The binder covers a patch of a Gammaproteobacteria ATPase made up of a short helix, the loops on either side of it and a neighbouring strand, with a second helix at the rim. It is a nanobody (VHH), and both chains are numbered sequentially, without an antibody numbering scheme.

Target sequence: MRLIFMGSNTLAEGFALLGFETFPNATLETVENVLSELLKKQSKALVFLEDSLTTGSAFLQARSEATGIIITEIPALNKPDSYKPSVEELVEKVLGSAVL

Starting nanobody: QVQLVESGGGSVQAGGSLRLSCAASGVLSGVKYMGWFRQAPGKQREFVAAIDVRTGDIYYADSVKGRFTITRDNAKNTMYLQMDSLKPEDTAVYYCNAYKKISPFYSEDYWGQGTQVTVSS

Here is the predicted structure of the unmutated complex.
């Protein structure tokens, strides 16, 4: 099972420390390419995705219940100094305390 | 709650056309995408087409691009799928879908009951 983050560079640094495969400064094209590859290979993955990137054909296909891809949306980082949850807290919130 | 009701399915010969309708009701605030998925017997449900409700951007699966057209009547909260040049491979149950953002961390998909489309050769 692949653990993937796509979003801002700041959040990517945190996810990388937790052992995630990261795509810092991801664009909509980045997301389309990565999700299309996962769908084509029928890969199981947990994908953390900034909510500004929740668009495109591959994202919509990956929302199908049979894909084995779990997408978790994260609010875009607008003010890093005021962002409340740490990356560790975000991961725990979605996966629970026992997974990582 | 979002409620979705499909109509317009049926049988047609290859090369024919059908138009599906999806009426949406309930609490529609927060809906980001409205669209269509389909499921053929023994296959996984697959994406067909969608509209971003806020921007109007439209997405199609490669298998239907150029043959299917999705439209939305904003005033009626009704979405349409015009299906032209139908092929036997298009035979499936077609589901209307709404993707709704409930909170920054939580989204839900809503589904209609499905409508059967059968394309005979």
């Amino acid at each position: 099972m692949r653990l993937i983050f796509m979003g801002s560079n700041t959040l990517a640094e945190g996810f990388a420390l937790l052992g995630f495969e990261t795509f810092p400064n991801a664009t909509l094209e980045t997301v389309e390419n990565v999700l299309s590859e996962l769908l084509k290979k029928q890969s199981k993955a947990l994908v953390f995705l900034e909510d500004s990137l929740t668009t495109g054909s591959a994202f919509l296909q990956a929302r199908s219940e049979a894909t084995g891809i779990i997408i978790t949306e994260i609010p875009a980082l607008n003010k890093p100094d005021s962002y409340k949850p740490s990356v560790e807290e975000l991961v725990e919130k979605v996966l629970g305390s026992a997974v990582l | 709650q979002v409620q979705l009701v499909e109509s317009g399915g049926g049988s047609v010969q290859a090369g024919g056309s059908l138009r599906l309708s999806c009426a949406a009701s309930g609490v529609l605030s927060g809906v980001k995408y409205m669209g269509w998925f389909r499921q053929a017997p023994g296959k996984q449900r697959e994406f067909v087409a969608a509209i971003d409700v806020r921007t109007g951007d439209i997405y199609y699966a490669d298998s239907v691009k150029g043959r299917f057209t999705i439209t939305r009547d904003n005033a009626k909260n009704t979405m349409y799928l015009q299906m032209d040049s139908l092929k036997p491979e298009d035979t499936a149950v077609y589901y209307c879908n709404a993707y709704k953002k409930i909170s920054p961390f939580y989204s839900e998909d809503y589904w209609g009951q499905g409508t059967q489309v059968t394309v005979s050769s």

At the outset, the nanobody's CDR1 and CDR2 meet the target's T54–G56 loop and helix residues F59 and L60. Its framework lies along the helix, while CDR3 reaches target R63, E73, P75 and L90. All structures and effects described here come from comparing computed predictions, and none has been measured.

## Mutant 1: K101D

K101D, in CDR3, underperforms the starting design in silico. The lysine forms a salt bridge with target E73, whereas the mutant cannot be placed on the target with confidence. Aspartate probably turns that attraction into repulsion.

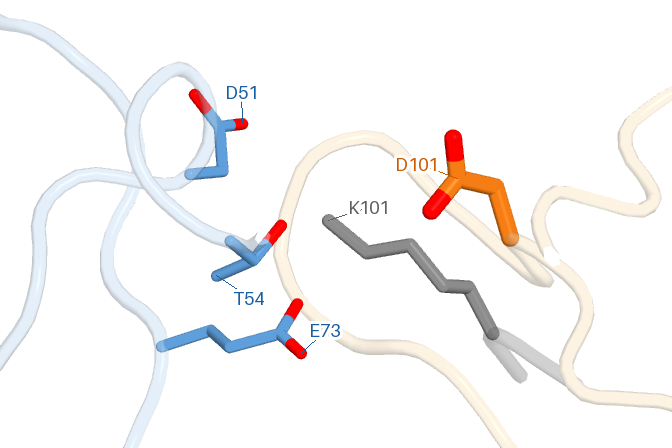
K101D beside target D51, T54 and E73, with the old side chain in gray, the new one in orange and target residues in blue. Dashes in these pictures mark polar contacts in a single prediction; the discussion ignores those that don't recur across predictions.

## Mutant 2: Y33W

Y33W, in CDR1, is predicted to be neutral. Tryptophan keeps the tyrosine's hydrogen bond to the target T54 backbone and its packing against T55 and L60, but loses the T55 hydrogen bond and the F59 contact. Binder K32 trades its bond to the T54 backbone for a salt bridge with target E73, which may compensate.

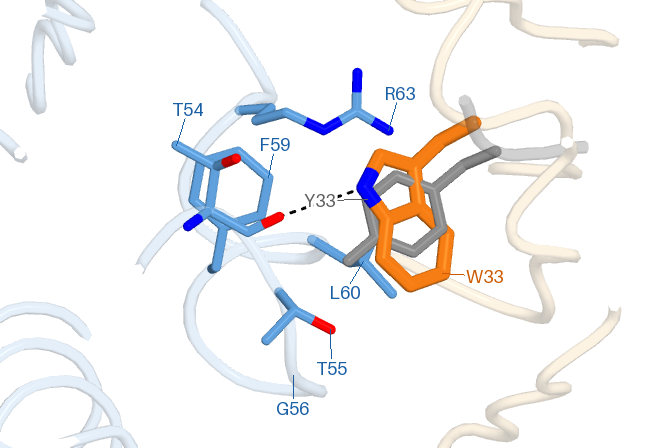
Y33W with target T54, T55, F59 and L60.

## Mutant 3: Y99D, P104I, S107K

Together, the CDR3 mutations Y99D, P104I and S107K are expected to hurt. Originally, Y99 rests against target F59 and R63, P104 touches P75, and both Y99 and S107 hydrogen-bond to E73. The mutant has no reliable pose. Replacing a ring with an acid near E73 is a plausible cause, but the three effects cannot be separated.

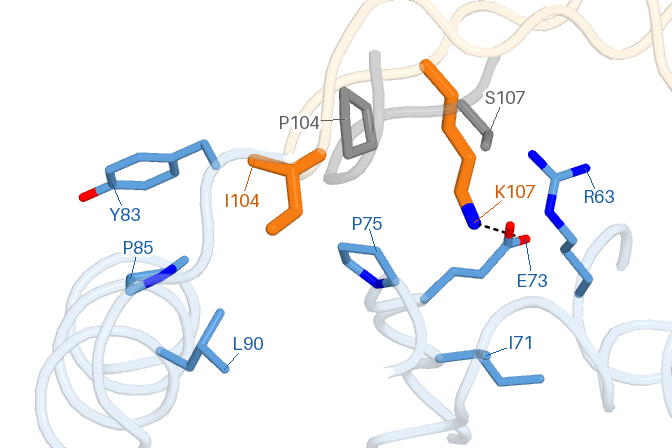
P104I and S107K near target E73, P75, Y83 and L90.

## Mutant 4: Y99F

Y99F makes no appreciable difference in silico. Phenylalanine still lies against target F59 and R63, but lacks the hydroxyl that bonds to E73. That hydrogen bond appears dispensable while the ring stays in place.

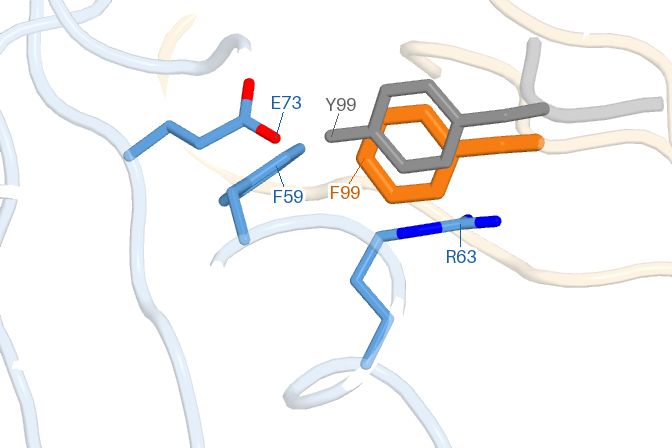
Y99F with target F59, R63 and E73.

## Mutant 5: K32R

The prediction for K32R, in CDR1, is neutral. Arginine reproduces the lysine's hydrogen bonds to the side chain and backbone of target T54, so either long, basic donor seems to fit. A new salt bridge between binder R45 and target E65 brings no net gain.

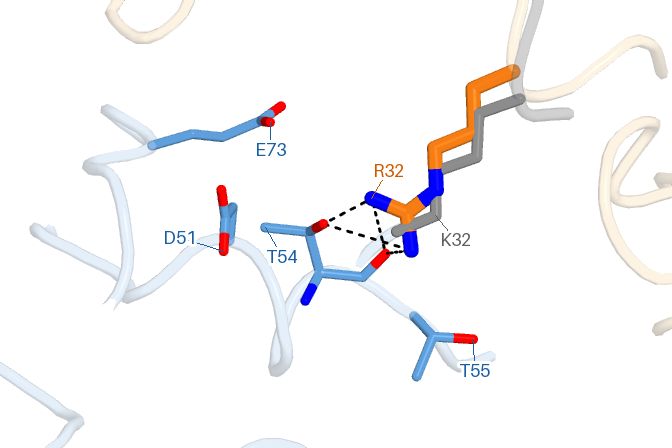
K32R among target D51, T54, T55 and E73.

## Mutant 6: Y59K

Y59K, in CDR2, is predicted to be deleterious. The tyrosine hydrogen-bonds to target T55 and covers G56 and L60, and with lysine no dependable pose emerges. A charged side chain may be a poor cover for this uncharged surface.

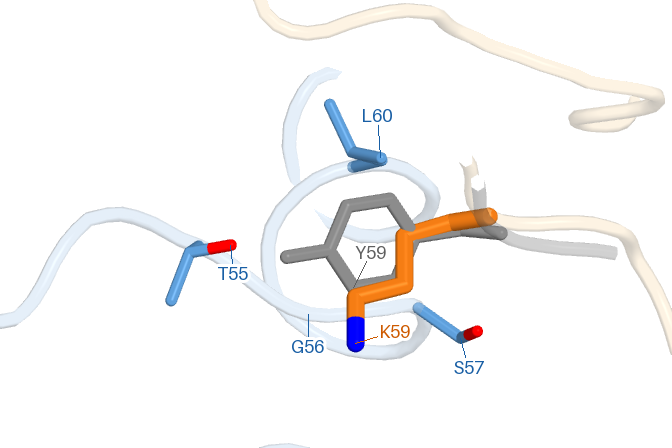
Y59K facing target T55, G56, S57 and L60.

## Mutant 7: K32D, Y33L, A50P

The mutant combining K32D and Y33L in CDR1 with A50P in CDR2 underperforms by a wide margin in silico. The original residues hold target T54, T55, F59 and L60, and the mutant's placement is uncertain. An acid near target D51 and E73, the loss of a polar ring and a backbone strained by proline could each contribute.

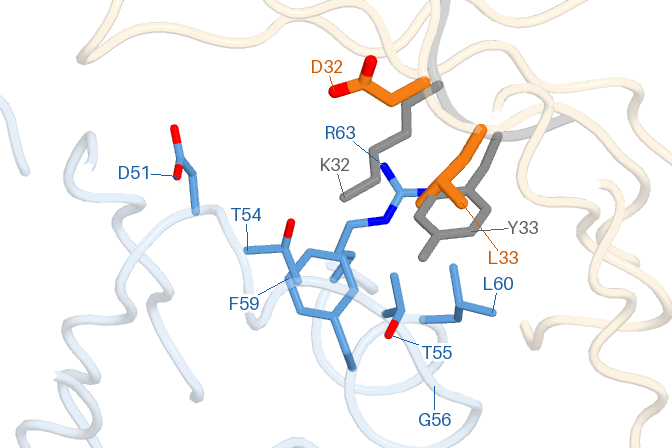
Y33L and K32D near target D51, T54, T55, F59 and L60.

## Mutant 8: Y59H

Y59H is expected neither to help nor to hurt. Histidine retains the hydrogen bond to target T55 and the L60 contact, though it no longer covers G56. Elsewhere, binder Y99 settles against target E73 and binder F47 leaves S57. A smaller, mostly uncharged ring seems sufficient.

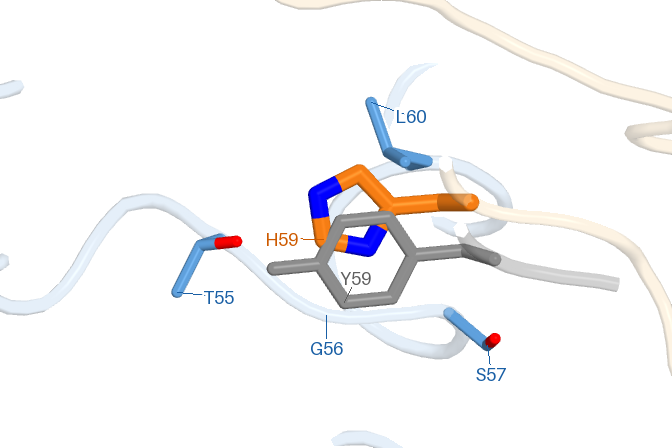
Y59H with target T55, G56, S57 and L60.

## Mutant 9: Y59R

Y59R underperforms the starting design in silico. As with lysine, the tyrosine's contacts with target T55, G56 and L60 give way to an unresolved pose. Since histidine is tolerated, the likely problem is a long, positively charged side chain.

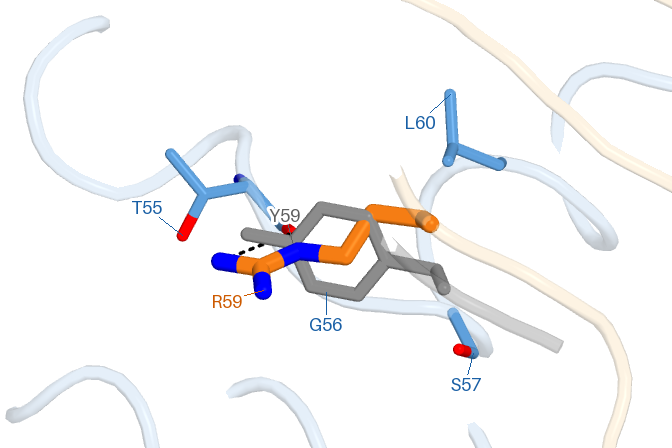
Y59R opposite target T55, G56, S57 and L60.

## Mutant 10: Y33H

Y33H is predicted to be beneficial, and the mutant becomes the best design so far. Histidine gives up the bond to the target T54 backbone but, unlike tryptophan, keeps the T55 hydrogen bond and all the packing against T55, F59 and L60. The compact ring may simply fit better.

Binder K32 again swaps the T54 backbone for a salt bridge with target E73, a change that was not enough in Y33W. In the framework, F37 gains target R63 and R45 gains a backbone bond with E65, while F47 loses S57 and its bond to Q61.

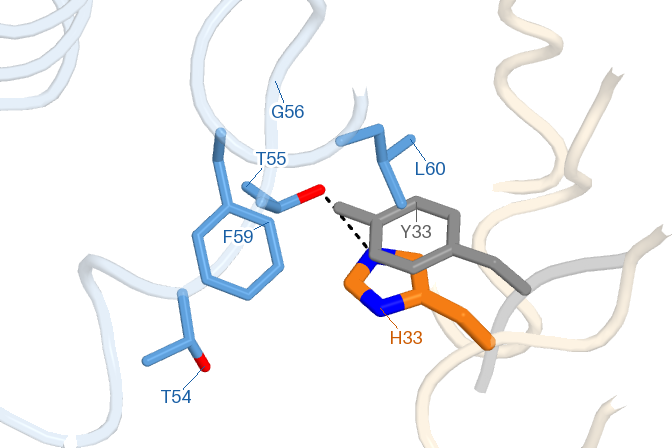
Y33H with target T54, T55, F59 and L60.

## Mutant 11: P104G, F105V, D109E

Added to Y33H, the CDR3 mutations P104G, F105V and D109E are expected to hurt. F105 sits against target P75, Y83, P85 and L90, an area that valine only grazes. Glutamate fails to keep D109's salt bridge with target R63, and position 104 makes only faint contact before and after. Binder K32 also loses its bridge to E73. The lost packing and charge pairs could all matter.

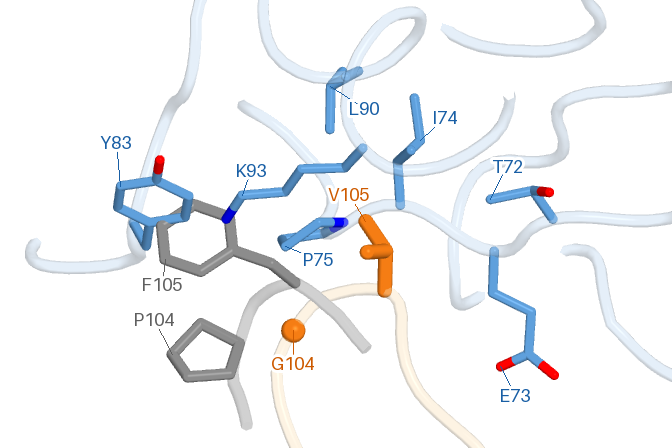
F105V and P104G near target E73, P75, Y83 and L90.

## Mutant 12: S107T

With S107T in CDR3, the mutant outperforms the best design so far in silico and replaces it, keeping Y33H. Serine and threonine both hydrogen-bond to target E73, so the contacts do not explain the gain. The branched side chain might steady the loop.

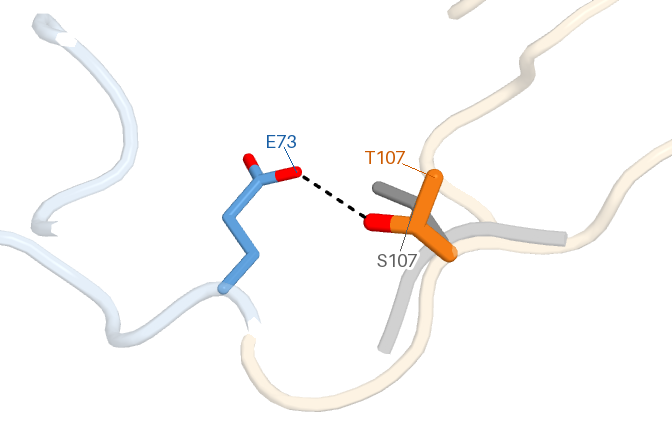
S107T beside target E73, with the old binder laid onto the new pose.

## Mutant 13: M34L, N97Y, Y99H

M34L in CDR1, with N97Y and Y99H in CDR3, is expected to help, and all three are carried forward. Position 34 has no lasting target contact in either form. At 97, a hydrogen bond to target R63 becomes ring packing against it. H99 keeps target F59 and the E73 hydrogen bond, but now leans on E73 instead of R63.

Binder K32 also exchanges a bond to the target D51 backbone for a salt bridge with D51, and binder Y59 regains its T55 bond. The two new rings may share the surface better, although no single mutation can be credited.

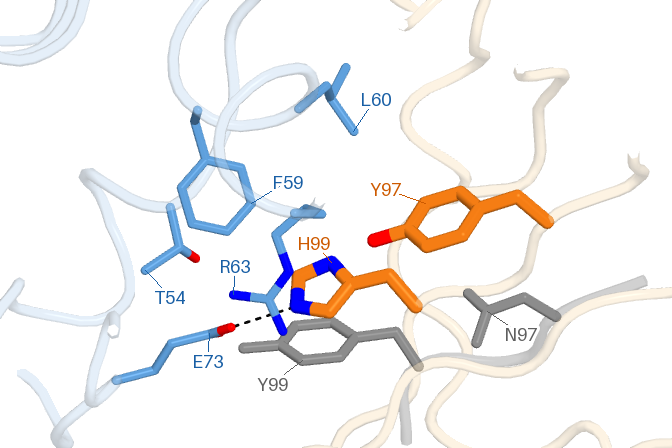
Y99H and N97Y with target F59, R63 and E73.

## Mutant 14: P104G

On its own, P104G is predicted to be deleterious. Proline only brushes target E73, I74 and P75, and glycine only P75, yet binder K101 loses its salt bridge with target D51. Proline may matter mainly by holding CDR3 in shape.

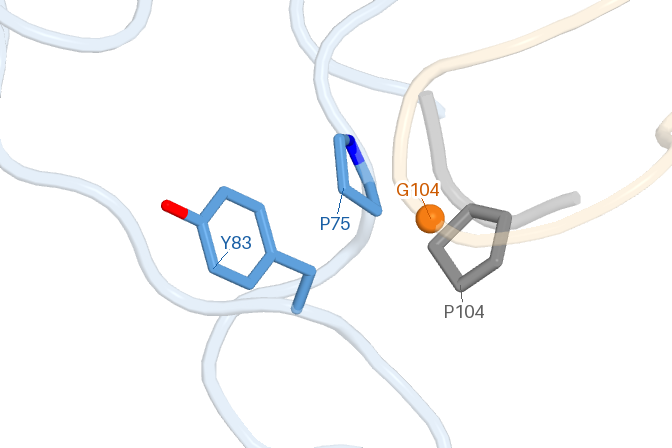
P104G near target P75 and Y83.

## Mutant 15: Y106H

Y106H, in CDR3, leaves the prediction essentially unchanged. Neither side chain makes a stable target contact, which probably explains the tolerance. The neighbouring F105 loses touch with target Y83 at no evident cost.

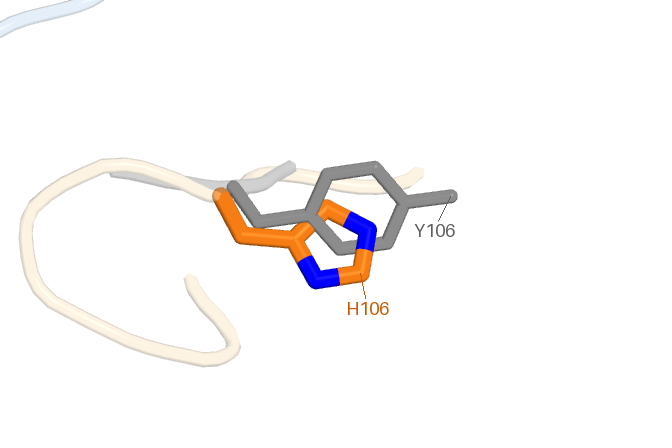
Y106H, with no target residue close enough to be drawn.

## Mutant 16: Y59M

In silico, Y59M performs on a par with the best design so far. Methionine covers target G56 and L60 without the tyrosine's T55 hydrogen bond. Binder F37 gains target S64, while Q44 and A50 lose A66 and L60, respectively. Uncharged packing seems enough here, even without a ring.

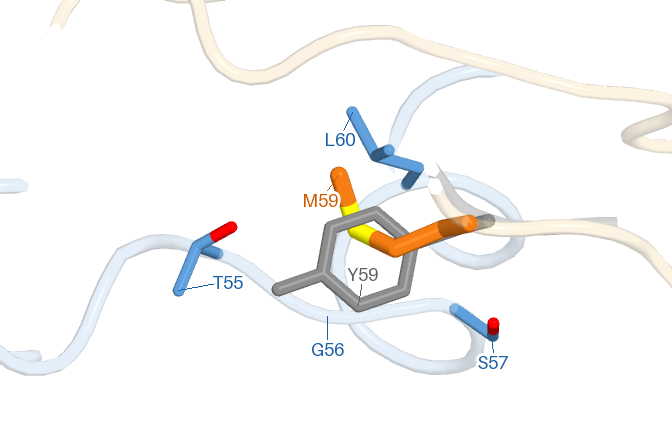
Y59M with target T55, G56, S57 and L60.

## Mutant 17: Y59G, Y97D, D109K

Y59G, Y97D and D109K together are predicted to be strongly deleterious. Glycine leaves little to cover target L60, and D97 loses the ring's contact with R63. K109 pairs with target E65 in place of R63. The binder shifts, breaking K32's bridge to target D51 and H33's hold on T55. New hydrogen bonds to target T55 and R63 apparently cannot offset these combined losses.

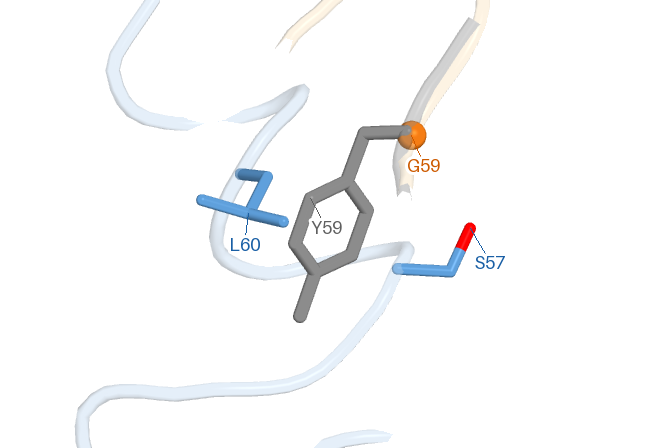
Y59G near target S57 and L60, with the old binder laid onto the new pose.

## Mutant 18: K32T, H99M, D109N

Combining K32T, H99M and D109N underperforms the best design so far in silico. Threonine loses the lysine's salt bridges with target D51 and E73 and its bond to T54. Methionine touches target F59 and R63 but drops E73, and N109 bonds to the R63 backbone instead of pairing with its charge. Binder K101 picks up E73, while A50 and Y59 lose L60. Weaker charge pairing is a likely cause, though no mutation is isolated.

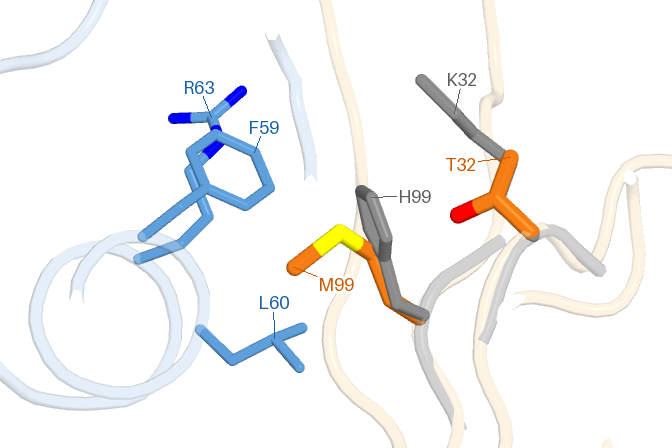
H99M and K32T with target F59, L60 and R63, the old binder laid onto the new pose.

## What the predictions favor

The best design overall is mutant 13, which carries Y33H, M34L, N97Y, Y99H and S107T. It far outperforms the starting design in silico, and its predicted interface is moderately confident.

Final nanobody: QVQLVESGGGSVQAGGSLRLSCAASGVLSGVKHLGWFRQAPGKQREFVAAIDVRTGDIYYADSVKGRFTITRDNAKNTMYLQMDSLKPEDTAVYYCYAHKKISPFYTEDYWGQGTQVTVSS

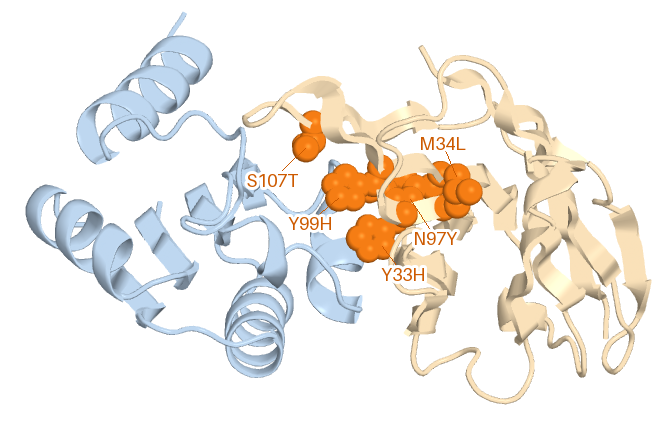
The final complex, with the target in pale blue, the binder in pale orange and side chains that differ from the start as orange spheres.

Around target T55, F59 and L60, the predictions favor a compact polar ring at binder position 33 and an uncharged packing residue at 59, such as tyrosine, histidine or methionine. Framework F37 and F47 complete the cover of L60.

The target's acidic D51 and E73 are best met by basic residues at binder 32 and 101, with threonine at 107 bonding to E73. The favored design also has rings at 97 and 99 over target R63 and F59, and D109 paired with R63. At the rim, F105 supplies hydrophobic bulk against target P75 and L90, while P104 seems to support the loop.

The predictions argue against aspartate at binder 101, lysine or arginine at 59, and glycine at 104. With less certainty, since these appear only in combinations, they also discourage acids at 32, 97 and 99, shortening K32 or F105, and breaking the pairing of binder D109 with target R63.